Nanobody design against Yfhj

The site on Yfhj, a protein from Bacillales, poses a problem of mixed chemistry. Aromatic and aliphatic side chains lie on its helices and loops among acids, amides and lysines, so a binder has to cover greasy surface while accommodating polar groups close by. Here a 118-residue nanobody is changed one swap at a time. All structures and outcomes are computed predictions, untested by experiment.

The target sequence is: MNRNEQYERLAVILKEKNDVLNDSEAVTWVEVLWEDFETSLAKAGEPYPGEAKAFQYVIQQIDAYGAQLHLFQTKNEKFKHLMSKRNLH

The starting nanobody is: EVQLVESGGGLVQPGGSLRLSCAASDYTFSRYSMGWYRQAPGKGREFVAAILGPSLTFYADSVKGRFTISRDNSKNTVYLQMNSLRAEDTAVYYCAAKLMLSDDFDYWGQGTQVTVSS

Predicted complex (target, then binder):
Amino acid sequence: MNRNEQYERLAVILKEKNDVLNDSEAVTWVEVLWEDFETSLAKAGEPYPGEAKAFQYVIQQIDAYGAQLHLFQTKNEKFKHLMSKRNLH
Amino acid sequence: EVQLVESGGGLVQPGGSLRLSCAASDYTFSRYSMGWYRQAPGKGREFVAAILGPSLTFYADSVKGRFTISRDNSKNTVYLQMNSLRAEDTAVYYCAAKLMLSDDFDYWGQGTQVTVSS
Repeated sequence: MNRNEQYERLAVILKEKNDVLNDSEAVTWVEVLWEDFETSLAKAGEPYPGEAKAFQYVIQQIDAYGAQLHLFQTKNEKFKHLMSKRNLH
Repeated sequence: EVQLVESGGGLVQPGGSLRLSCAASDYTFSRYSMGWYRQAPGKGREFVAAILGPSLTFYADSVKGRFTISRDNSKNTVYLQMNSLRAEDTAVYYCAAKLMLSDDFDYWGQGTQVTVSS
């Protein structure tokens, strides 16, 4: 299963928990969580984990926080557009 | 922001065991990924172990099979069980925390000394 297929499957799962997110927002939040996994790893000497571990991490975050995920903030510049929808007013 | 306090360090003989604890001061502890790092005299700080989310663990190759990281969210505490200790494990051990969706491990404890010596 390639990366995009994994994102699409995770976005379906996220939308089952969160009815505020549209399809595009759900995929983008999955990318945010996937990148959160990658930034959470220690740097020195650590081999790259397989994508199976990233998928597992994102599932765990969706299970724990998926229903409220649209209320979370990210400092990642790539994903700042997710923040403006809630906080402009 | 989270404050972190390590405990459980001490002097131990080679082959012995120690359990480190790190208490966190934040109700949202479960949103933090937690890590252990160490620094020996004259060396840089190195990664030891991390627990990402509730149960996903990673270890430096030098400690795999000997050290186990775990967490208890009801106690806002992360642990490092260190077995089969070697002289090379002598270092100050630091607890570190990364809030979910932040850029890096931004929160660090003061450290606890582990000394492995015959």

Residues are numbered sequentially along each chain, without an antibody numbering scheme. Swaps are always in the binder, and each is compared with the best design so far.

The first step is Leu52Gln in CDR2, where leucine rests against the target's Phe37, Ser40, Leu41 and Tyr57. The variant underperforms in silico. No reliable pose emerges, plausibly because an amide is a poor match for this largely nonpolar patch.

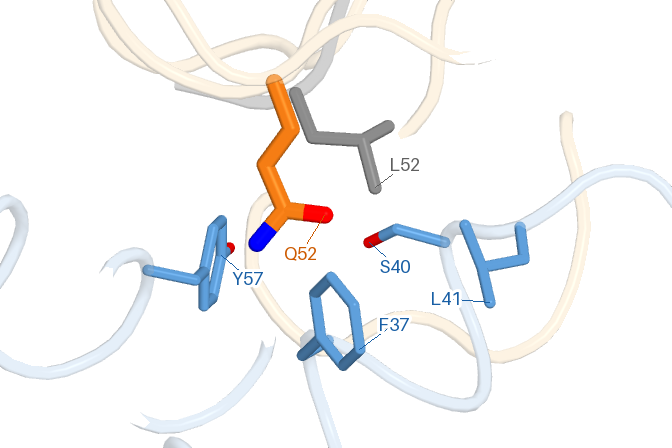
Leu52Gln laid onto the earlier pose by the target's Phe37, Ser40, Leu41 and Tyr57, with the old side chain gray, the new one orange and target residues blue. Dashes in these pictures mark polar contacts in a single prediction; the text counts only contacts that most of the models share.

Lys98Leu changes a CDR3 lysine that forms a salt bridge with the target's Asp36, hydrogen bonds to Ser40 and touches Thr39. It is predicted to impair binding. The binder's placement becomes uncertain, and the likely cost is that leucine can supply neither polar interaction.

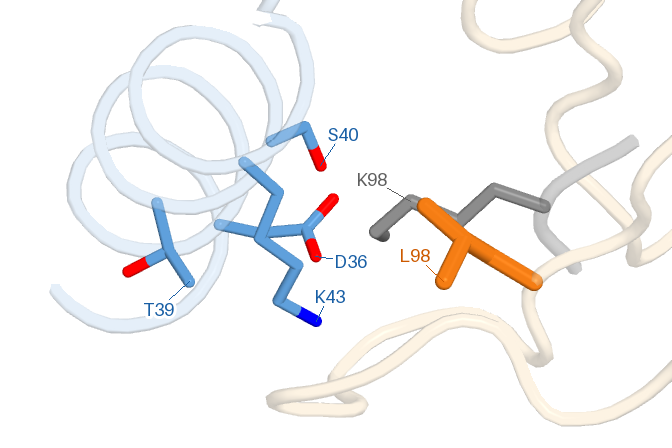
Lys98Leu beside the target's Asp36, Thr39, Ser40 and Lys43.

Leu52Met returns to the leucine on the target's Phe37, Ser40, Leu41 and Tyr57. It scores below the starting design, with no dependable pose. Methionine is nonpolar too, so its longer, unbranched shape may be the difficulty.

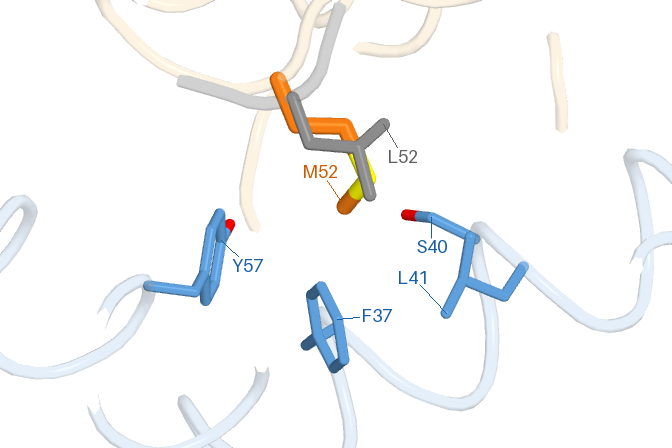
Leu52Met near the target's Phe37, Ser40, Leu41 and Tyr57.

Leu52Asn puts a short amide against the same patch. This variant underperforms in silico and cannot be placed with confidence. Asparagine resembles leucine in outline, which suggests that shape without nonpolar character is not enough.

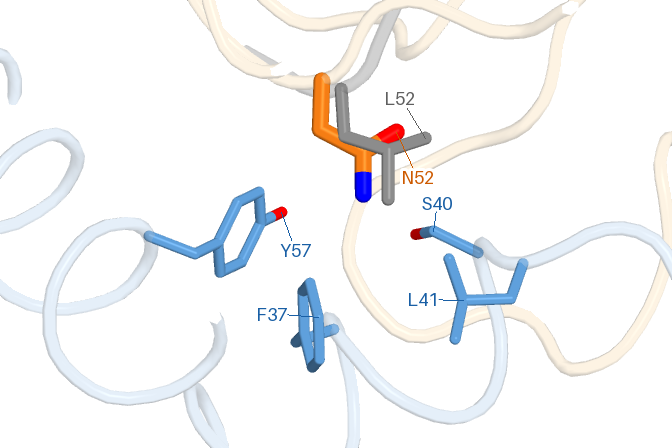
Leu52Asn overlaid on the earlier pose, with the target's Phe37, Ser40, Leu41 and Tyr57.

In CDR3, Leu101Lys replaces a side chain lying against the target's Trp29, Val32, Asp36, Phe72 and Thr74, with a backbone hydrogen bond to Asp36. The swap is predicted to impair binding, and the pose is unresolved. Even with an acid nearby, a charge is probably costly among these nonpolar neighbors.

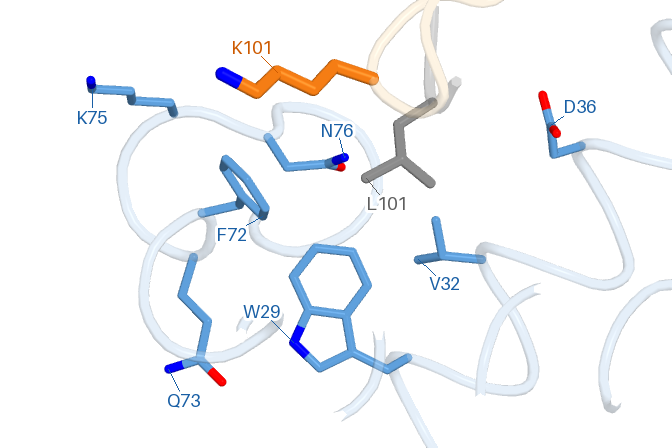
Lysine from Leu101Lys among the target's Trp29, Val32, Asp36 and Phe72.

Next door, Met100Glu changes the residue that contacts the target's Gln61, Tyr65 and Phe72. It scores below the starting design and yields no trustworthy complex. A carboxylate would likely give up water here for little return from the aromatic rings.

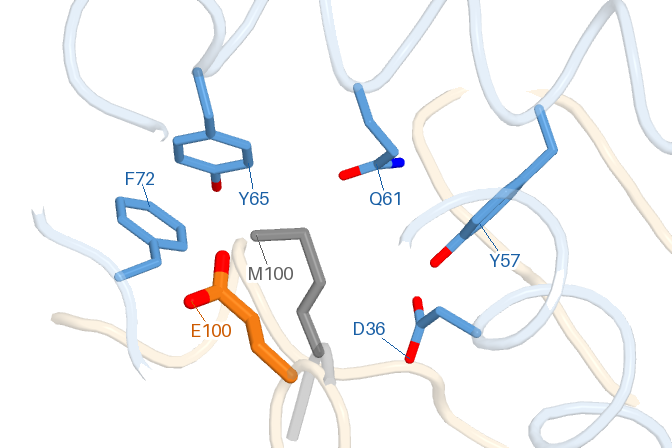
Met100Glu superimposed on the earlier pose near the target's Gln61, Tyr65 and Phe72.

Phe58Met removes a CDR2 ring that sits against the target's Phe37, Leu41 and Pro49. The result underperforms in silico, with its docking left in doubt. A flexible chain may cover these residues less well than a broad, rigid ring.

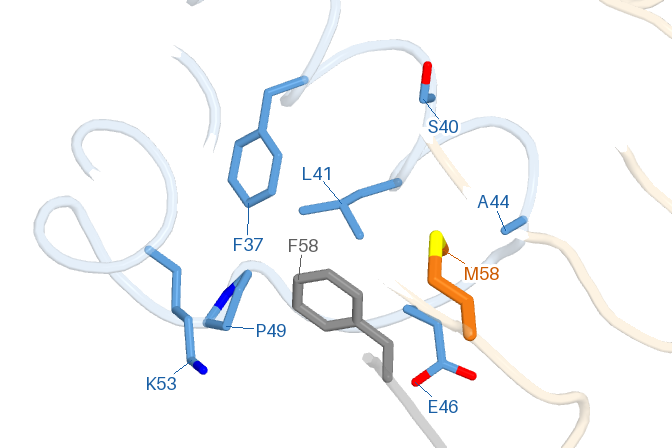
Phe58Met with the target's Phe37, Leu41 and Pro49.

Pro54Val alters a CDR2 proline that touches the target's Gln60. Valine scores below proline, and no clear pose is found. The contacts do not explain why, though a side chain branched close to the backbone may suit this loop poorly.

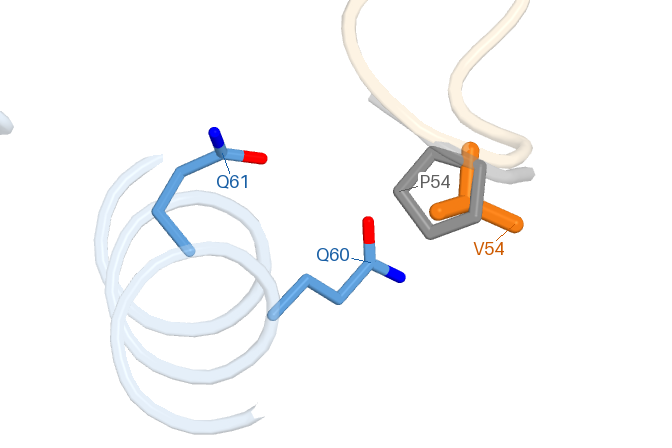
Pro54Val next to the target's Gln60 and Gln61.

Leu101Met revisits the leucine amid the target's Trp29, Val32, Asp36, Phe72 and Thr74. It is predicted to impair binding and gives no settled arrangement. Since methionine is uncharged and nonpolar, leucine's branched shape seems to matter as well.

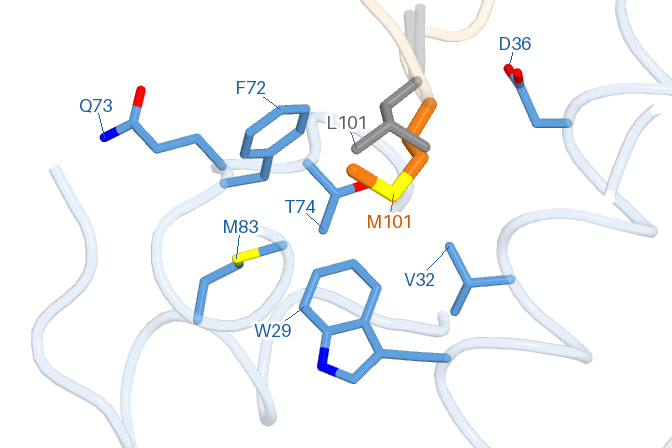
Leu101Met near the target's Trp29, Val32, Asp36, Phe72 and Thr74.

Pro54Lys again replaces the proline touching the target's Gln60. This variant outperforms the starting design in silico and becomes the best design so far. The binder's Lys54 and Ser55 both gain backbone hydrogen bonds to Gln60, and its Leu56 now reaches the target's Gln56. No salt bridge appears, so the benefit may lie in loop geometry. Valine also frees the backbone from the proline ring, but unbranched lysine perhaps lets it settle more easily.

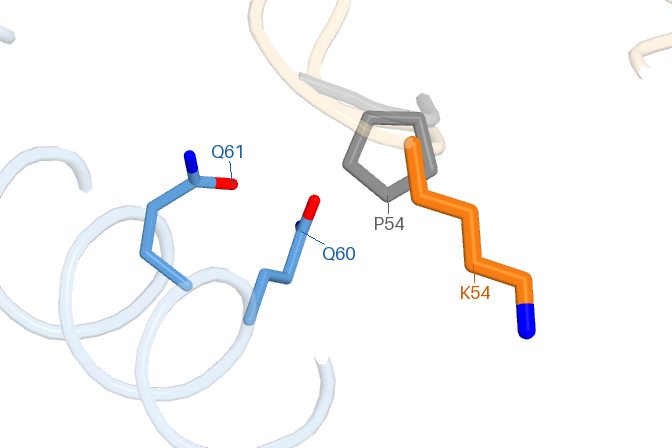
Pro54Lys alongside the target's Gln60 and Gln61.

With Lys54 carried forward, Leu52Tyr sets a large ring where leucine meets the target's Phe37, Ser40, Leu41 and Tyr57. It scores far below the best design so far. No credible pose remains, probably because the space is too small for tyrosine.

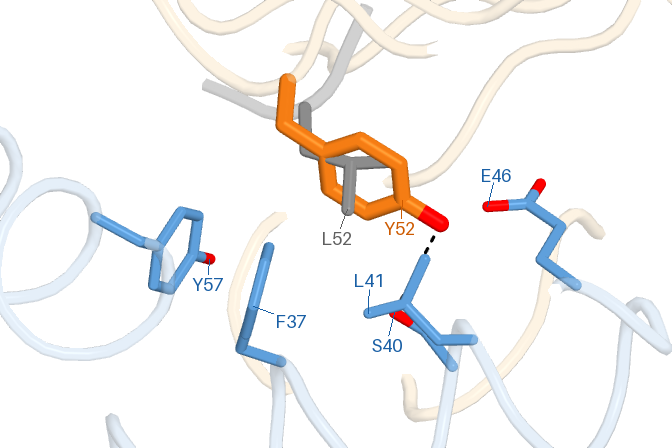
Leu52Tyr with the target's Phe37, Leu41 and Tyr57.

Gly53His adds a side chain to a CDR2 position that only grazes the target's Tyr57, Gln60 and Gln61. The swap is predicted to impair binding severely, leaving the complex ill defined. Histidine may crowd the helix, or the loop may need backbone angles that glycine adopts most readily.

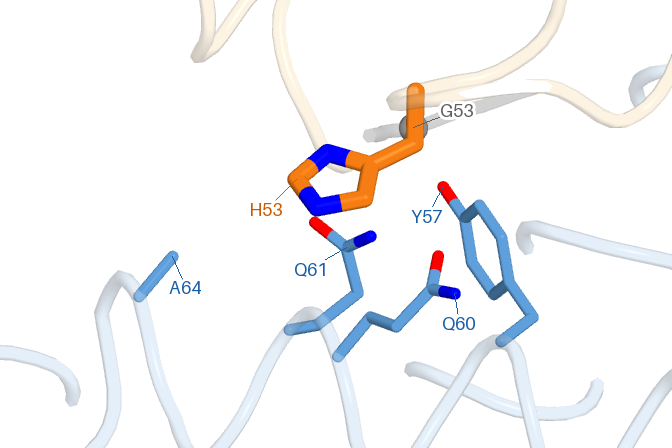
Gly53His facing the target's Tyr57, Gln60, Gln61 and Ala64.

In CDR1, Ser30Gln changes a serine that hydrogen bonds to the target's Tyr65 through both side chain and backbone. It underperforms in silico. Glutamine makes only glancing contact with Tyr65, and the binder's Ser55 loses its backbone bond to the target's Gln60. The longer side chain probably cannot reproduce serine's close approach.

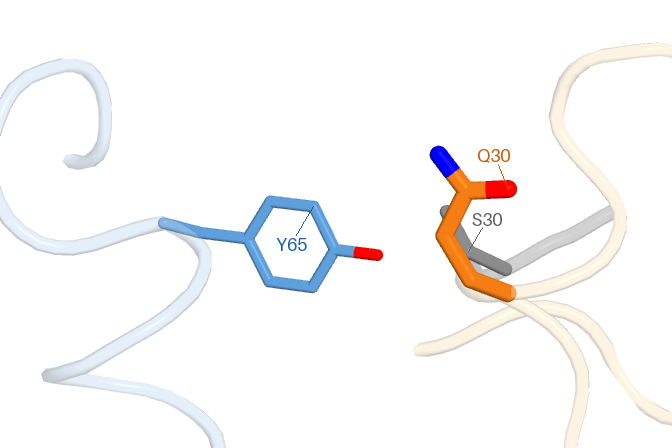
Ser30Gln beside the target's Tyr65.

Leu101Gly strips away a side chain that, in the current pose, leans on the target's Asp36 and Phe72 while its backbone bonds to Asp36. The variant scores far below the best design so far and has no convincing pose. Glycine presumably leaves a gap and loosens CDR3.

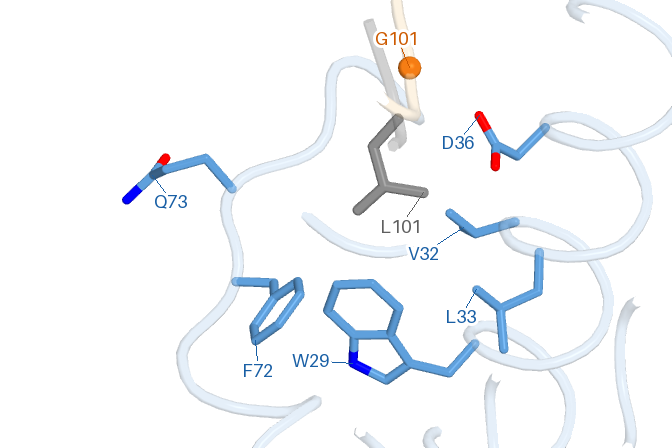
Leu101Gly laid onto the earlier pose near the target's Trp29, Val32, Asp36 and Phe72.

Leu52Ile moves the branch point of the side chain lying on the target's Phe37, Ser40, Leu41 and Tyr57. It is predicted to improve binding and is kept. Isoleucine holds these contacts except Leu41, and the binder's framework Tyr37 gains a hydrogen bond to the backbone of the target's Ala44. The backbone bonds from the binder's Lys54 and Ser55 to Gln60 disappear. A compact, branched hydrocarbon seems to fit here, and isoleucine may seat the framework more favorably.

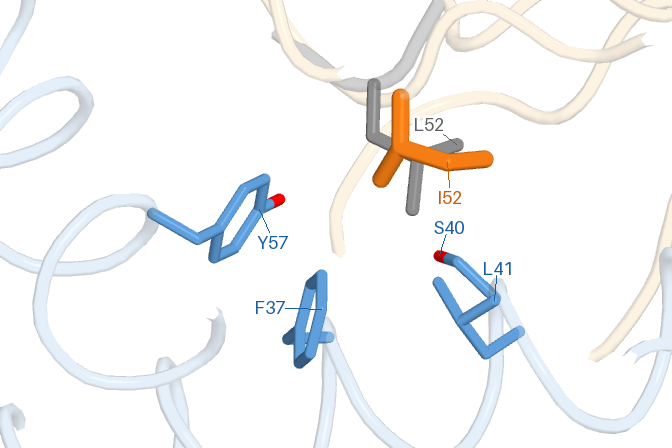
Leu52Ile against the target's Phe37, Ser40, Leu41 and Tyr57.

On the design carrying Ile52 + Lys54, Leu56Val shortens a CDR2 residue that contacts the target's Phe37, Gln56 and Tyr57. It underperforms in silico by a wide margin. Valine keeps all of these neighbors and adds the target's Lys53, so the contacts do not account for the drop. Leucine's extra reach may give a snugger fit.

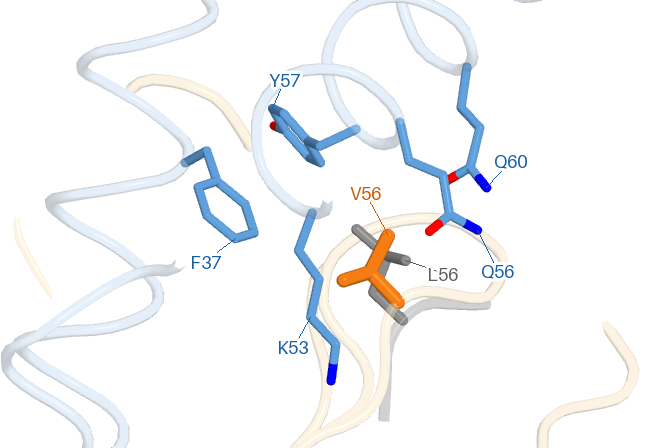
Leu56Val among the target's Phe37, Lys53, Gln56, Tyr57 and Gln60.

Ser102Asp places an acid in CDR3, where serine just brushes the target's Asp36 and Thr39. The variant scores above the best design so far and takes its place. Asp102 lies against the target's Lys75 and forms a salt bridge with it. The binder's Leu101 also gains contact with the target's Thr74 and a backbone-to-backbone hydrogen bond with Lys75. The charge pair likely draws the two loops together.

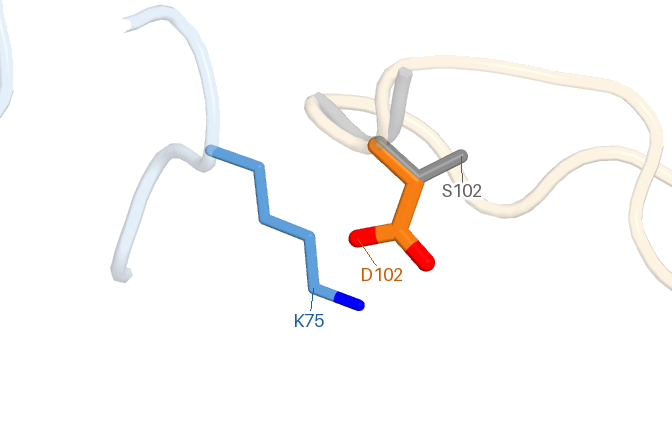
Ser102Asp with the target's Lys75.

With Asp102 retained, Ser55Leu replaces the CDR2 serine that hydrogen bonds to the target's Gln60. It is predicted to impair binding sharply. Leucine hardly meets Gln60, and contacts shift in CDR3. The binder's Met100 picks up the target's Gln61, and Leu101 gains contact with the target's Phe79 and a backbone bond to Asn76. However, Leu101 loses its backbone bond to the target's Lys75, and Asp102 no longer nestles against that lysine. The serine hydroxyl may help hold the whole binder in register.

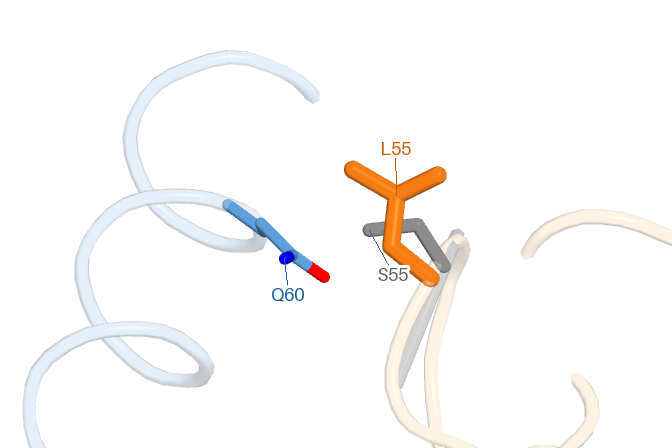
Ser55Leu near the target's Gln60.

Leu56Pro changes the leucine resting on the target's Phe37, Gln56 and Tyr57. The variant scores far below the best design so far, and its position on the target is uncertain. Like valine, proline lacks leucine's reach, and it may also distort the loop.

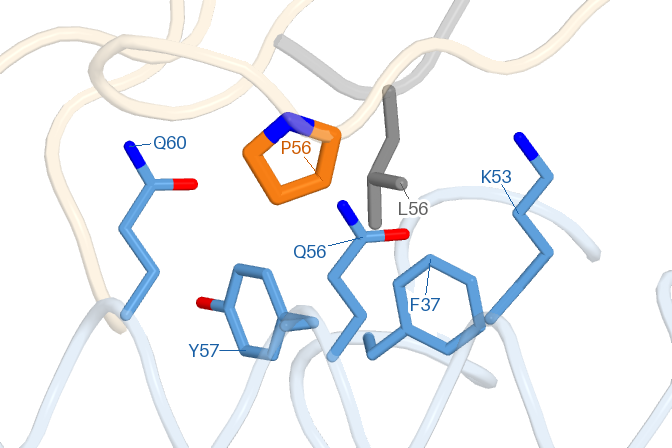
Leu56Pro beside the target's Phe37, Lys53, Gln56, Tyr57 and Gln60.

The best design overall is Leu52Ile + Pro54Lys + Ser102Asp, which far outperforms the start in silico and has a confidently predicted interface. In this model Ile52 does touch the target's Leu41, while Lys54 makes no notable contact.

Its sequence is: EVQLVESGGGLVQPGGSLRLSCAASDYTFSRYSMGWYRQAPGKGREFVAAIIGKSLTFYADSVKGRFTISRDNSKNTVYLQMNSLRAEDTAVYYCAAKLMLDDDFDYWGQGTQVTVSS

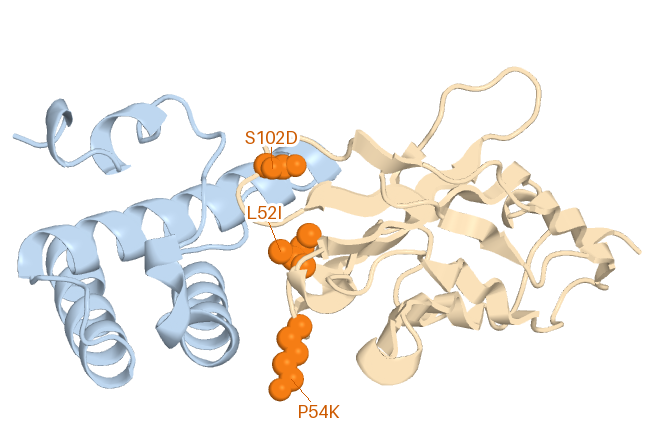
The final complex, with the target pale blue, the binder pale orange and the side chains changed from the start as orange spheres.

For this target, the predictions favor closely fitted nonpolar side chains in two areas. The binder's Ile52, Leu56 and Phe58 cover the patch around the target's Phe37, Leu41 and Tyr57, which appears to want a compact branched residue at 52, leucine's length at 56 and a ring at 58. The binder's Met100 and Leu101 cover the area around the target's Phe72.

Around these patches, the predictions favor matched polar partners. The binder's Lys98, Asp102 and Asp104 pair with the target's Asp36, Lys75 and Lys43, respectively, although Asp104 is never varied. Serines at binder positions 30 and 55 bond to the target's Tyr65 and Gln60. CDR2 fares best with glycine at 53 and lysine at 54, perhaps for the sake of loop shape. The changes to avoid are polar or charged groups on the nonpolar patches, added bulk at 52 or 53, shorter side chains at 56 or 101, methionine in place of a fitted leucine or phenylalanine, and swaps that remove a salt bridge or a serine's hydrogen bond.